# A nanobody against a bacterial response regulator

The target, a bacterial response regulator or one domain of it: MKKILIVDDSVSIANAMRRALESLRYEVETLHESATFFDGRVTAFDPDLLILDINMPRFDGFYVLEMAKKINTCPRAKFLMCSTKIFEQDLNRARSLGADDFLIKPFNAAELTAKISALIGPP

The starting nanobody: QVQLVESGGGLVQAGGSLRLSCAASGSVSGILQMGWYRQAPGKQRELVAAIYGNGSISYADSVKGRFTISRDNAKNTVYLQMNSLKPGDTAVYYCNLVQAGEHPPVVYWGQGTQVTVSS

Predicted structure:
């Protein structure tokens, strides 16, 4: 069973994604505060995919992405960045830091499923 | 700036024990993580054990029950007690410290200390 970690400070968005992906038989966990990325739960979960919101308080998605890569926190994971707006500068920055793909909010279940299937395959 | 100094490595027979220490000095504030990684030749550097800023602890599955990480609250020093050592534990062990920053995040690594476990 493929494991997906969602890091998004919007509880409602994270829970909606969680339920859609669980209905497709992925194992899903959510973090609603980016600081908890650094408290050991991520290492224990060992995700195949990390869906990482860019705009978060304290530690934004770029900070989390860069740190995760520097300390190899999620060694098997693909990184899917998520945002309501993505400027070309943000795309270039995320790619240089090691992001694998991007998803622009709002999206429907089909768009979400297509991105996840392309990155990590079926559940 | 932060400097990390590891000590305690060496040669030991299988089943033996070693205790590593890592002292952090300098501008040590905002610690998100202190921990130990290891790297065997031809392998990626992997997490062995970490203490996070909130006090929680992680271990790699391969060392659970054999290794214990601890921290001296006053000295910014982290220890790794390694018991029941196996030849597969042979690697260079690196201390690290992850410090909160605005951007980019700041990661410090020690110089590494060799641990060799002979059968």
């Amino acid at each position: 069973m493929k494991k997906i970690l969602i890091v998004d400070d919007s509880v409602s968005i994270a829970n909606a994604m969680r339920r859609a992906l669980e209905s497709l038989r992925y194992e899903v966990e959510t973090l609603h505060e980016s600081a908890t990325f650094f408290d050991g739960r991520v290492t224990a979960f060992d995700p195949d995919l990390l869906i990482l919101d860019i705009n978060m308080p304290r530690f934004d998605g770029f900070y989390v992405l860069e740190m995760a890569k520097k300390i190899n926190t999620c060694p098997r994971a693909k990184f899917l960045m998520c945002s309501t707006k993505i400027f070309e500068q943000d795309l270039n920055r995320a790619r240089s830091l090691g992001a694998d793909d991007f998803l622009i909010k709002p999206f429907n279940a089909a768009e979400l499923t297509a991105k996840i299937s392309a990155l990590i395959g079926p559940p | 700036q932060v400097q990390l100094v590891e000590s305690g490595g060496g040669l030991v027979q299988a089943g033996g024990s070693l205790r590593l220490s890592c002292a952090a000095s300098g501008s040590v504030s905002g610690i998100l993580q202190m921990g130990w990684y290891r790297q065997a030749p031809g392998k990626q550097r992997e997490l062995v054990a970490a203490i996070y800023g909130n006090g929680s602890i992680s271990y790699a599955d391969s060392v659970k029950g054999r290794f214990t990480i601890s921290r001296d609250n006053a000295k910014n020093t982290v220890y790794l007690q390694m018991n029941s050592l196996k030849p597969g534990d042979t690697a260079v062990y690196y201390c690290n410290l992850v410090q909160a920053g605005e951007h980019p995040p700041v990661v410090y690594w020690g110089q590494g200390t060799q641990v060799t476990v002979s059968s």

The target's site combines helical residues, including F38, D39, Y63, M67, K70 and I71, with loop residues such as G40, R58 and F59. Residues are numbered sequentially along each chain, not by an antibody scheme. All structures and effects on binding are computed, and none has been tested experimentally.

Substitutions are always in the nanobody. Each trial is compared with the baseline, the best design up to that point.

## CDR1 and CDR3 near target Y63

What does Q33M + H103F do to the starting design? The predicted effect is negative. Binder Q33 only grazes target I71, but binder H103 lies against target Y63 and hydrogen-bonds to D60 and R93. Phenylalanine's ring cannot make such bonds, which may matter, though the variant has no reliable pose to confirm it.

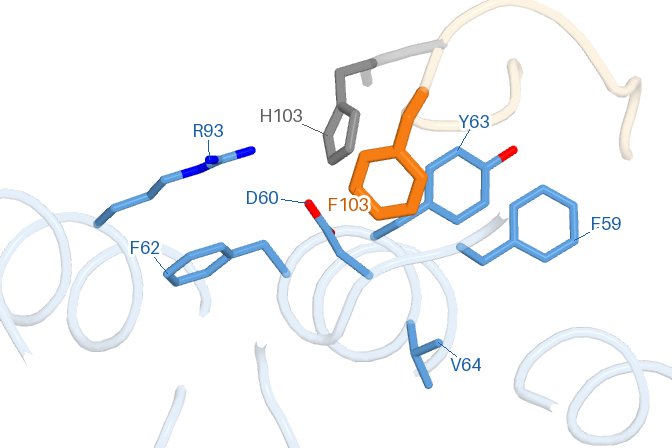
H103F on the earlier design's pose near target D60, Y63 and R93, with the old side chain gray, the new one orange and target residues blue. In every panel, a dashed line is a polar contact in that particular model; a bond that most other predictions lack is treated as absent in the text.

How does P104R + P105M fare? The modelled interaction gets much stronger, and this becomes the baseline. Binder P105 contacted target Y63 and M67; methionine keeps M67, reaches F38 and F59, and makes a backbone hydrogen bond to Y63. Position 104 touches the target only lightly before and after. Binder N54 gains a backbone bond to target D39, while binder V107 leaves M67. Fuller coverage of the aromatic patch may help, but neither substitution is tested alone.

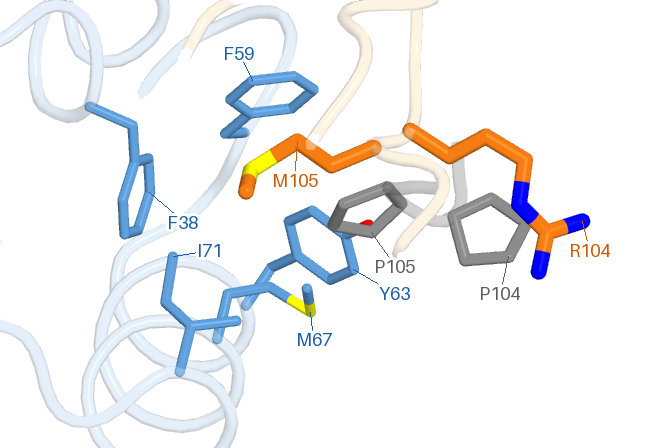
P104R + P105M, with the old binder laid onto the new pose, near target F38, F59, Y63 and M67.

## CDR2 and CDR3 around target D39 and R58

What follows from Y52K + E102V? Predicted binding is sharply reduced, and no dependable pose emerges. Binder Y52 rests against target D39, G40 and T43, while E102 merely brushes target R58 and F59. Lysine might complement the acidic D39, but it lacks the flat ring that probably suits this surface.

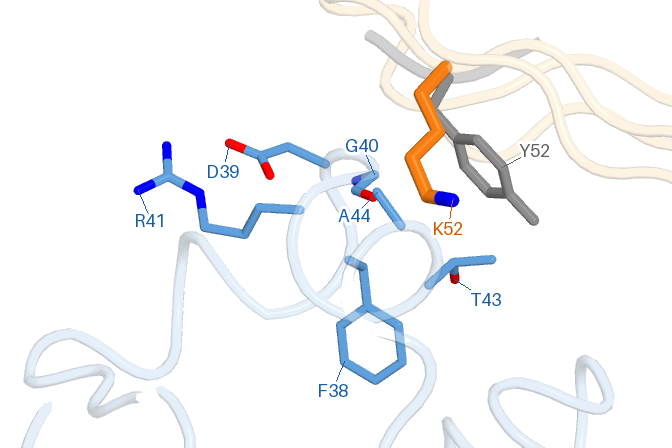
Y52K on the earlier design's pose near target D39, G40 and T43.

And Y52W + E102R? This is a large predicted loss. Tryptophan keeps target D39 and G40 and trades T43 for F38, while position 102 stays marginal. Binder N54 loses its backbone bond to D39, and binder R45 gains one to target N72. The larger ring may displace CDR2, or the new arginine may be unwelcome near target R58.

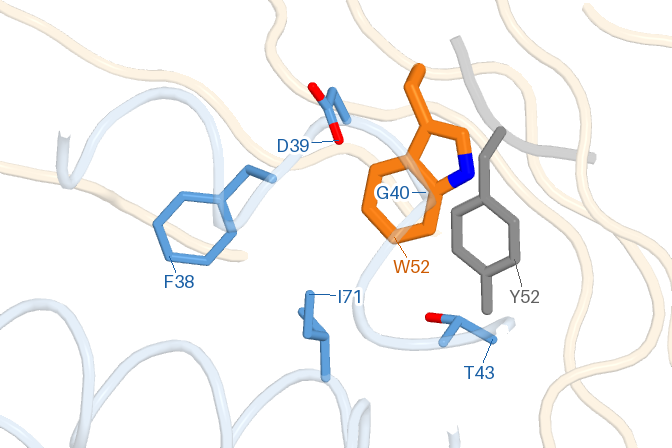
Y52W near target F38, D39, G40 and T43.

What about Y52R + V107F? The modelled interaction gets much weaker. The tyrosine over target D39 and G40 becomes a flexible cation, and the valine against target I71 becomes a bulky ring. Either could disturb the fit, and the pose is too uncertain to say which.

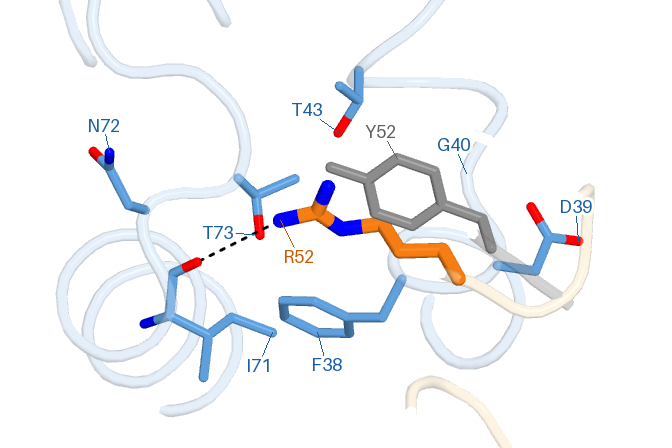
Y52R near target D39, G40, T43 and I71.

What is the effect of N54D + E102D? The predicted effect is strongly negative. Binder N54 lay against target D39 and bonded to it backbone to backbone. Aspartate loses both contacts and puts a negative charge beside another, so repulsion is a plausible cause. The shorter D102 only skims target R58, and binder Y52 loses target T43.

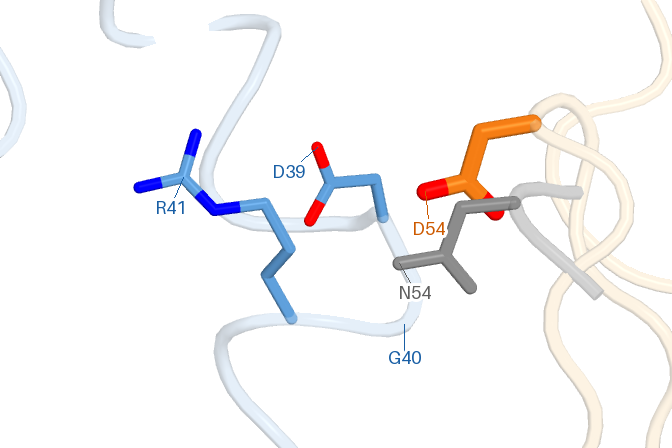
N54D near target D39, G40 and R41.

## Both loops around target F38

How does V98L + G101L compare? It gives a predicted gain and is carried forward. Position 98 moves from target I71 to F38, a good partner for leucine's longer nonpolar chain. Position 101, which hardly met target F59, now makes a backbone hydrogen bond to target R58. Binder R45 also bonds to target N72. These gains apparently outweigh binder N54 leaving D39 and Y52 leaving T43.

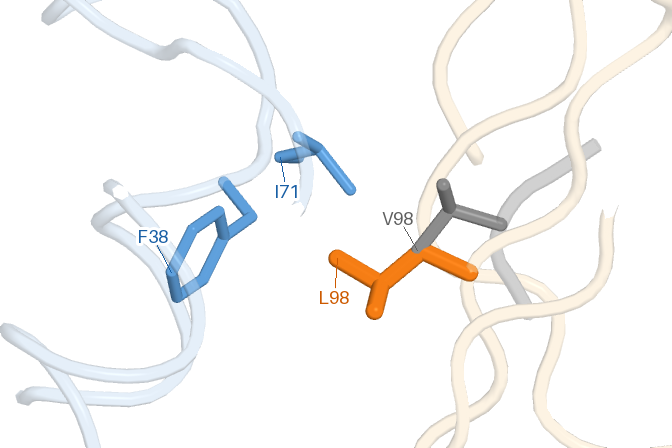
V98L near target F38 and I71.

What happens with Y52N + H103L? Predicted binding falls steeply, and the complex cannot be placed with confidence. Binder H103 by now has only glancing contact with target R58 and F59, whereas Y52 still covers D39 and G40. The small asparagine probably leaves that surface exposed, though H103L may contribute.

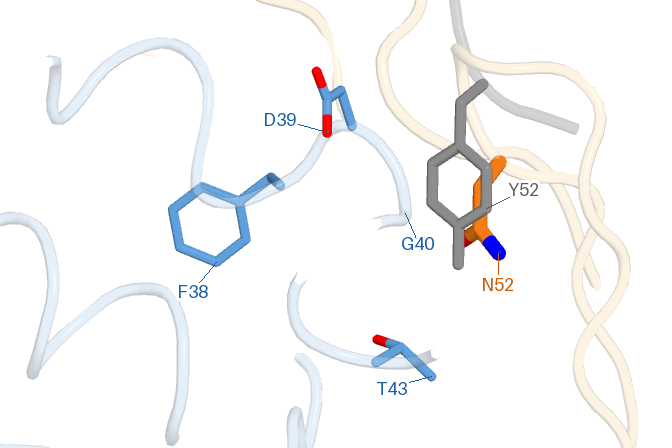
Y52N near target F38, D39 and G40.

What does S56R + M105P bring? Predicted binding is improved, making this the baseline. Binder S56 scarcely reached target D39 and G40; arginine hydrogen-bonds to the D39 backbone and lies along G40, despite the like charge of target R41 nearby. The restored proline keeps target F38, F59 and M67 but gives up Y63. Binder L32 gains F38 and F59, L98 gains M67, and V107 loses K70. Methionine is thus not needed for this hydrophobic coverage, and arginine's reach may add a useful anchor.

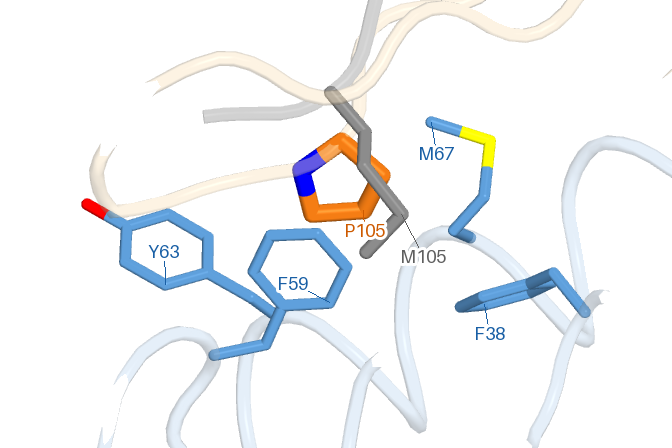
M105P near target F38, F59, Y63 and M67.

## The hydrophobic patch around target F59 and M67

Where does L32V + P105L lead? The modelled interaction gets weaker. Leucine at 105 keeps proline's partners and adds target Y63, including a backbone hydrogen bond. However, the shorter V32 holds target F38 without reaching F59, and binder L98 loses target M67. Added contact at one position seems not to repay thinner packing around it.

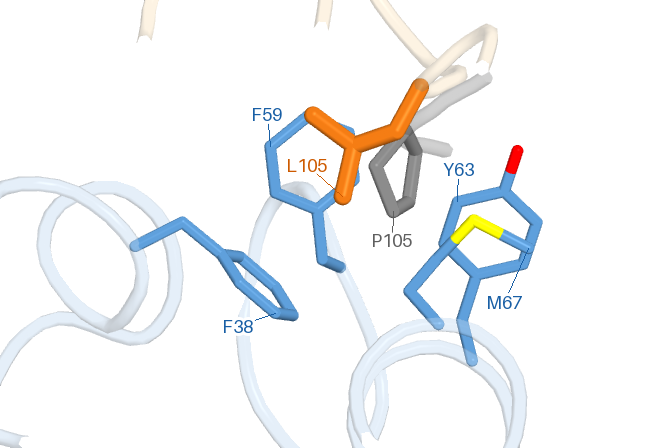
P105L near target F38, F59, Y63 and M67.

What comes of Y52W + L98F? The result is a large predicted loss. Both larger rings keep their predecessors' partners and add target I71, while binder N54 gains D39 and P105 gains Y63. Yet binder L32 loses target F59, and L101 and E102 both lose backbone bonds to target R58. The extra bulk may shift the nanobody away from that loop.

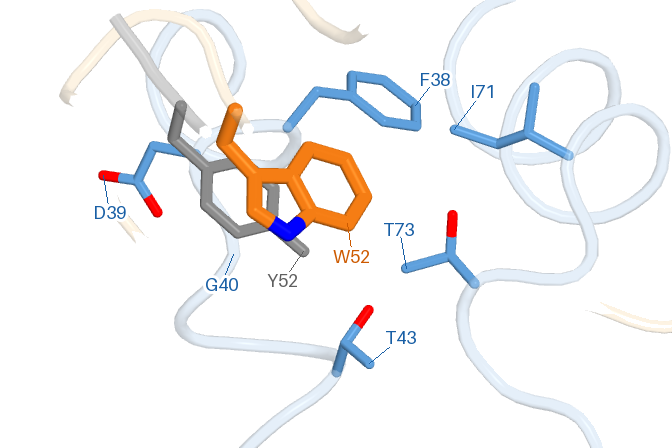
Y52W near target F38, D39, G40 and I71.

How about L98Q + V106L? Predicted binding is greatly reduced, with no trustworthy pose. Binder V106 has little contact with target M67, but L98 sits against both F38 and M67. A polar amide is probably a poor match for these nonpolar neighbours, although V106L is not ruled out.

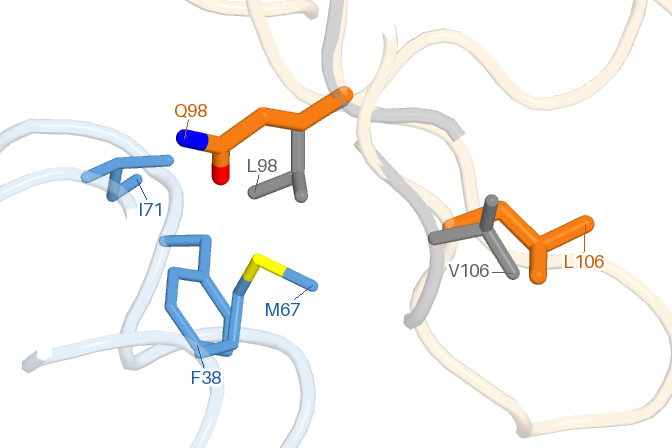
L98Q + V106L on the earlier design's pose near target F38, M67 and I71.

What does R104M + P105E do? The modelled interaction gets far weaker, leaving the pose unresolved. Binder R104 now leans on target Y63, and P105 nestles among F38, F59 and M67. Burying a carboxylate there would be costly, and losing the arginine may add to the cost.

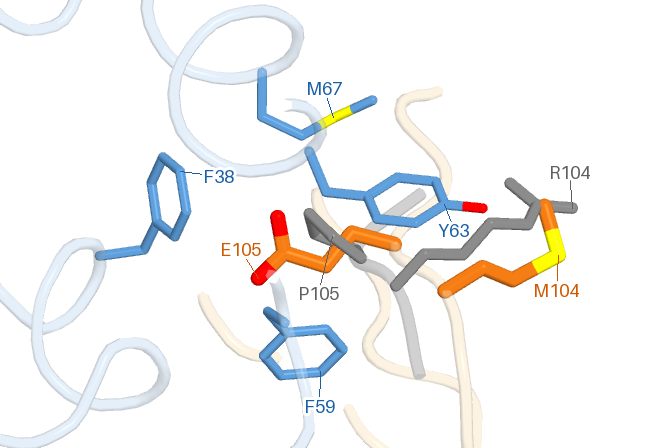
R104M + P105E near target F38, F59, Y63 and M67.

And P105E + V107N? Again the predicted effect is strongly negative, without a credible pose. Binder R104 stays, but V107, which contacts target M67 and I71, turns polar. The glutamate common to both trials suggests that position 105 tolerates a negative charge poorly, without proving it.

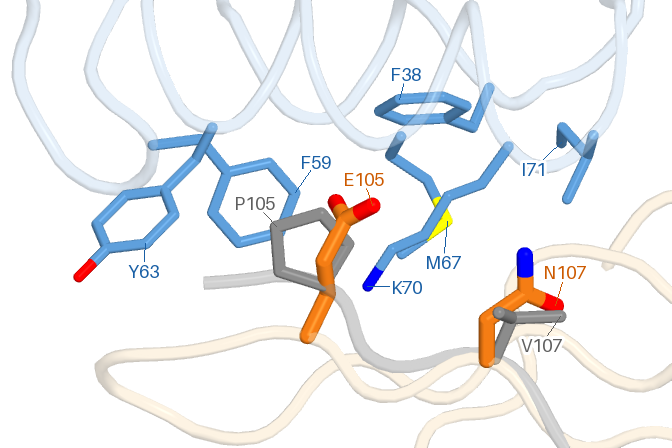
P105E + V107N on the earlier design's pose near target F38, F59, M67 and I71.

How does L98I + R104S turn out? Predicted binding drops substantially. Isoleucine keeps target M67 but exchanges F38 for I71, perhaps because it branches closer to the backbone than leucine. Serine still touches target Y63, and binder P105 gains it. These modest changes do not fully explain so large a drop.

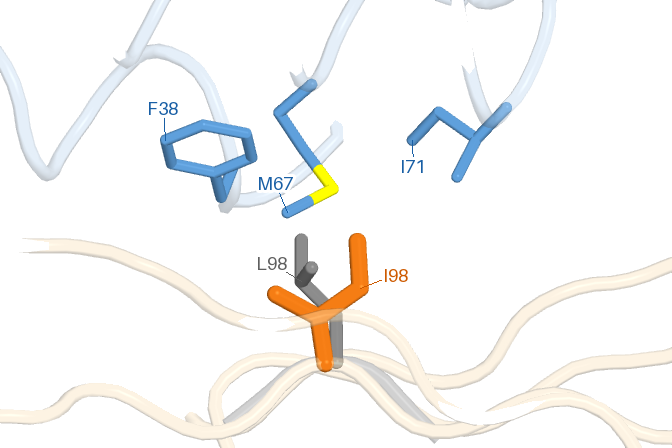
L98I near target F38, M67 and I71.

What results from L98V + L101F? There is a predicted loss. Like isoleucine, valine meets target M67 and I71 but misses F38. Binder F101 makes no lasting contact, and the backbone bonds from positions 101 and 102 to target R58 disappear. Binder P105 gains target Y63 and V107 gains K70, apparently too little to compensate.

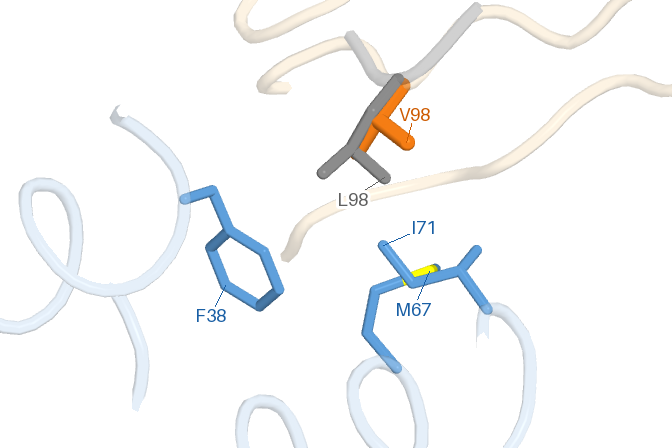
L98V near target F38, M67 and I71.

## The resulting interface

The best design carries S56R + V98L + G101L + P104R, with position 105 back at proline. Its predicted binding is much stronger than the start's, and its interface is modelled with confidence.

Its sequence: QVQLVESGGGLVQAGGSLRLSCAASGSVSGILQMGWYRQAPGKQRELVAAIYGNGRISYADSVKGRFTISRDNAKNTVYLQMNSLKPGDTAVYYCNLLQALEHRPVVYWGQGTQVTVSS

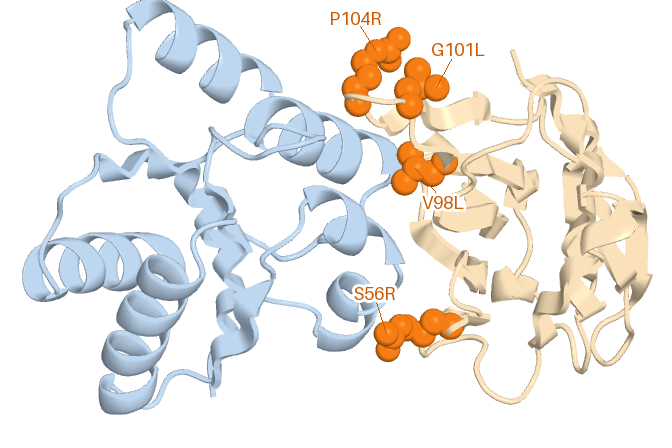
The whole final complex, with the target pale blue, the binder pale orange and side chains that differ from the start as orange spheres.

Because substitutions came in pairs, preferences at single positions are inferences. The predictions favor a close-fitting nonpolar surface over target F38, F59, M67 and I71, supplied by binder L32, L98, P105 and V107. Leucine at 98 reaches F38 where valine and isoleucine do not, and proline at 105 is enough to meet F38, F59 and M67.

Around that core, they favor tyrosine at binder 52 over target F38, D39 and G40, with neutral N54 and long R56 hydrogen-bonding to the D39 backbone. Binder L101 and E102 hold target R58 through their backbones, R104 rests against target Y63, and framework Y37 bonds to the backbone of target I71.

The predictions disfavor replacing binder Y52, placing an acid beside target D39, putting polar or charged side chains at binder 98, 105 or 107, and adding bulk that costs the bonds to target R58.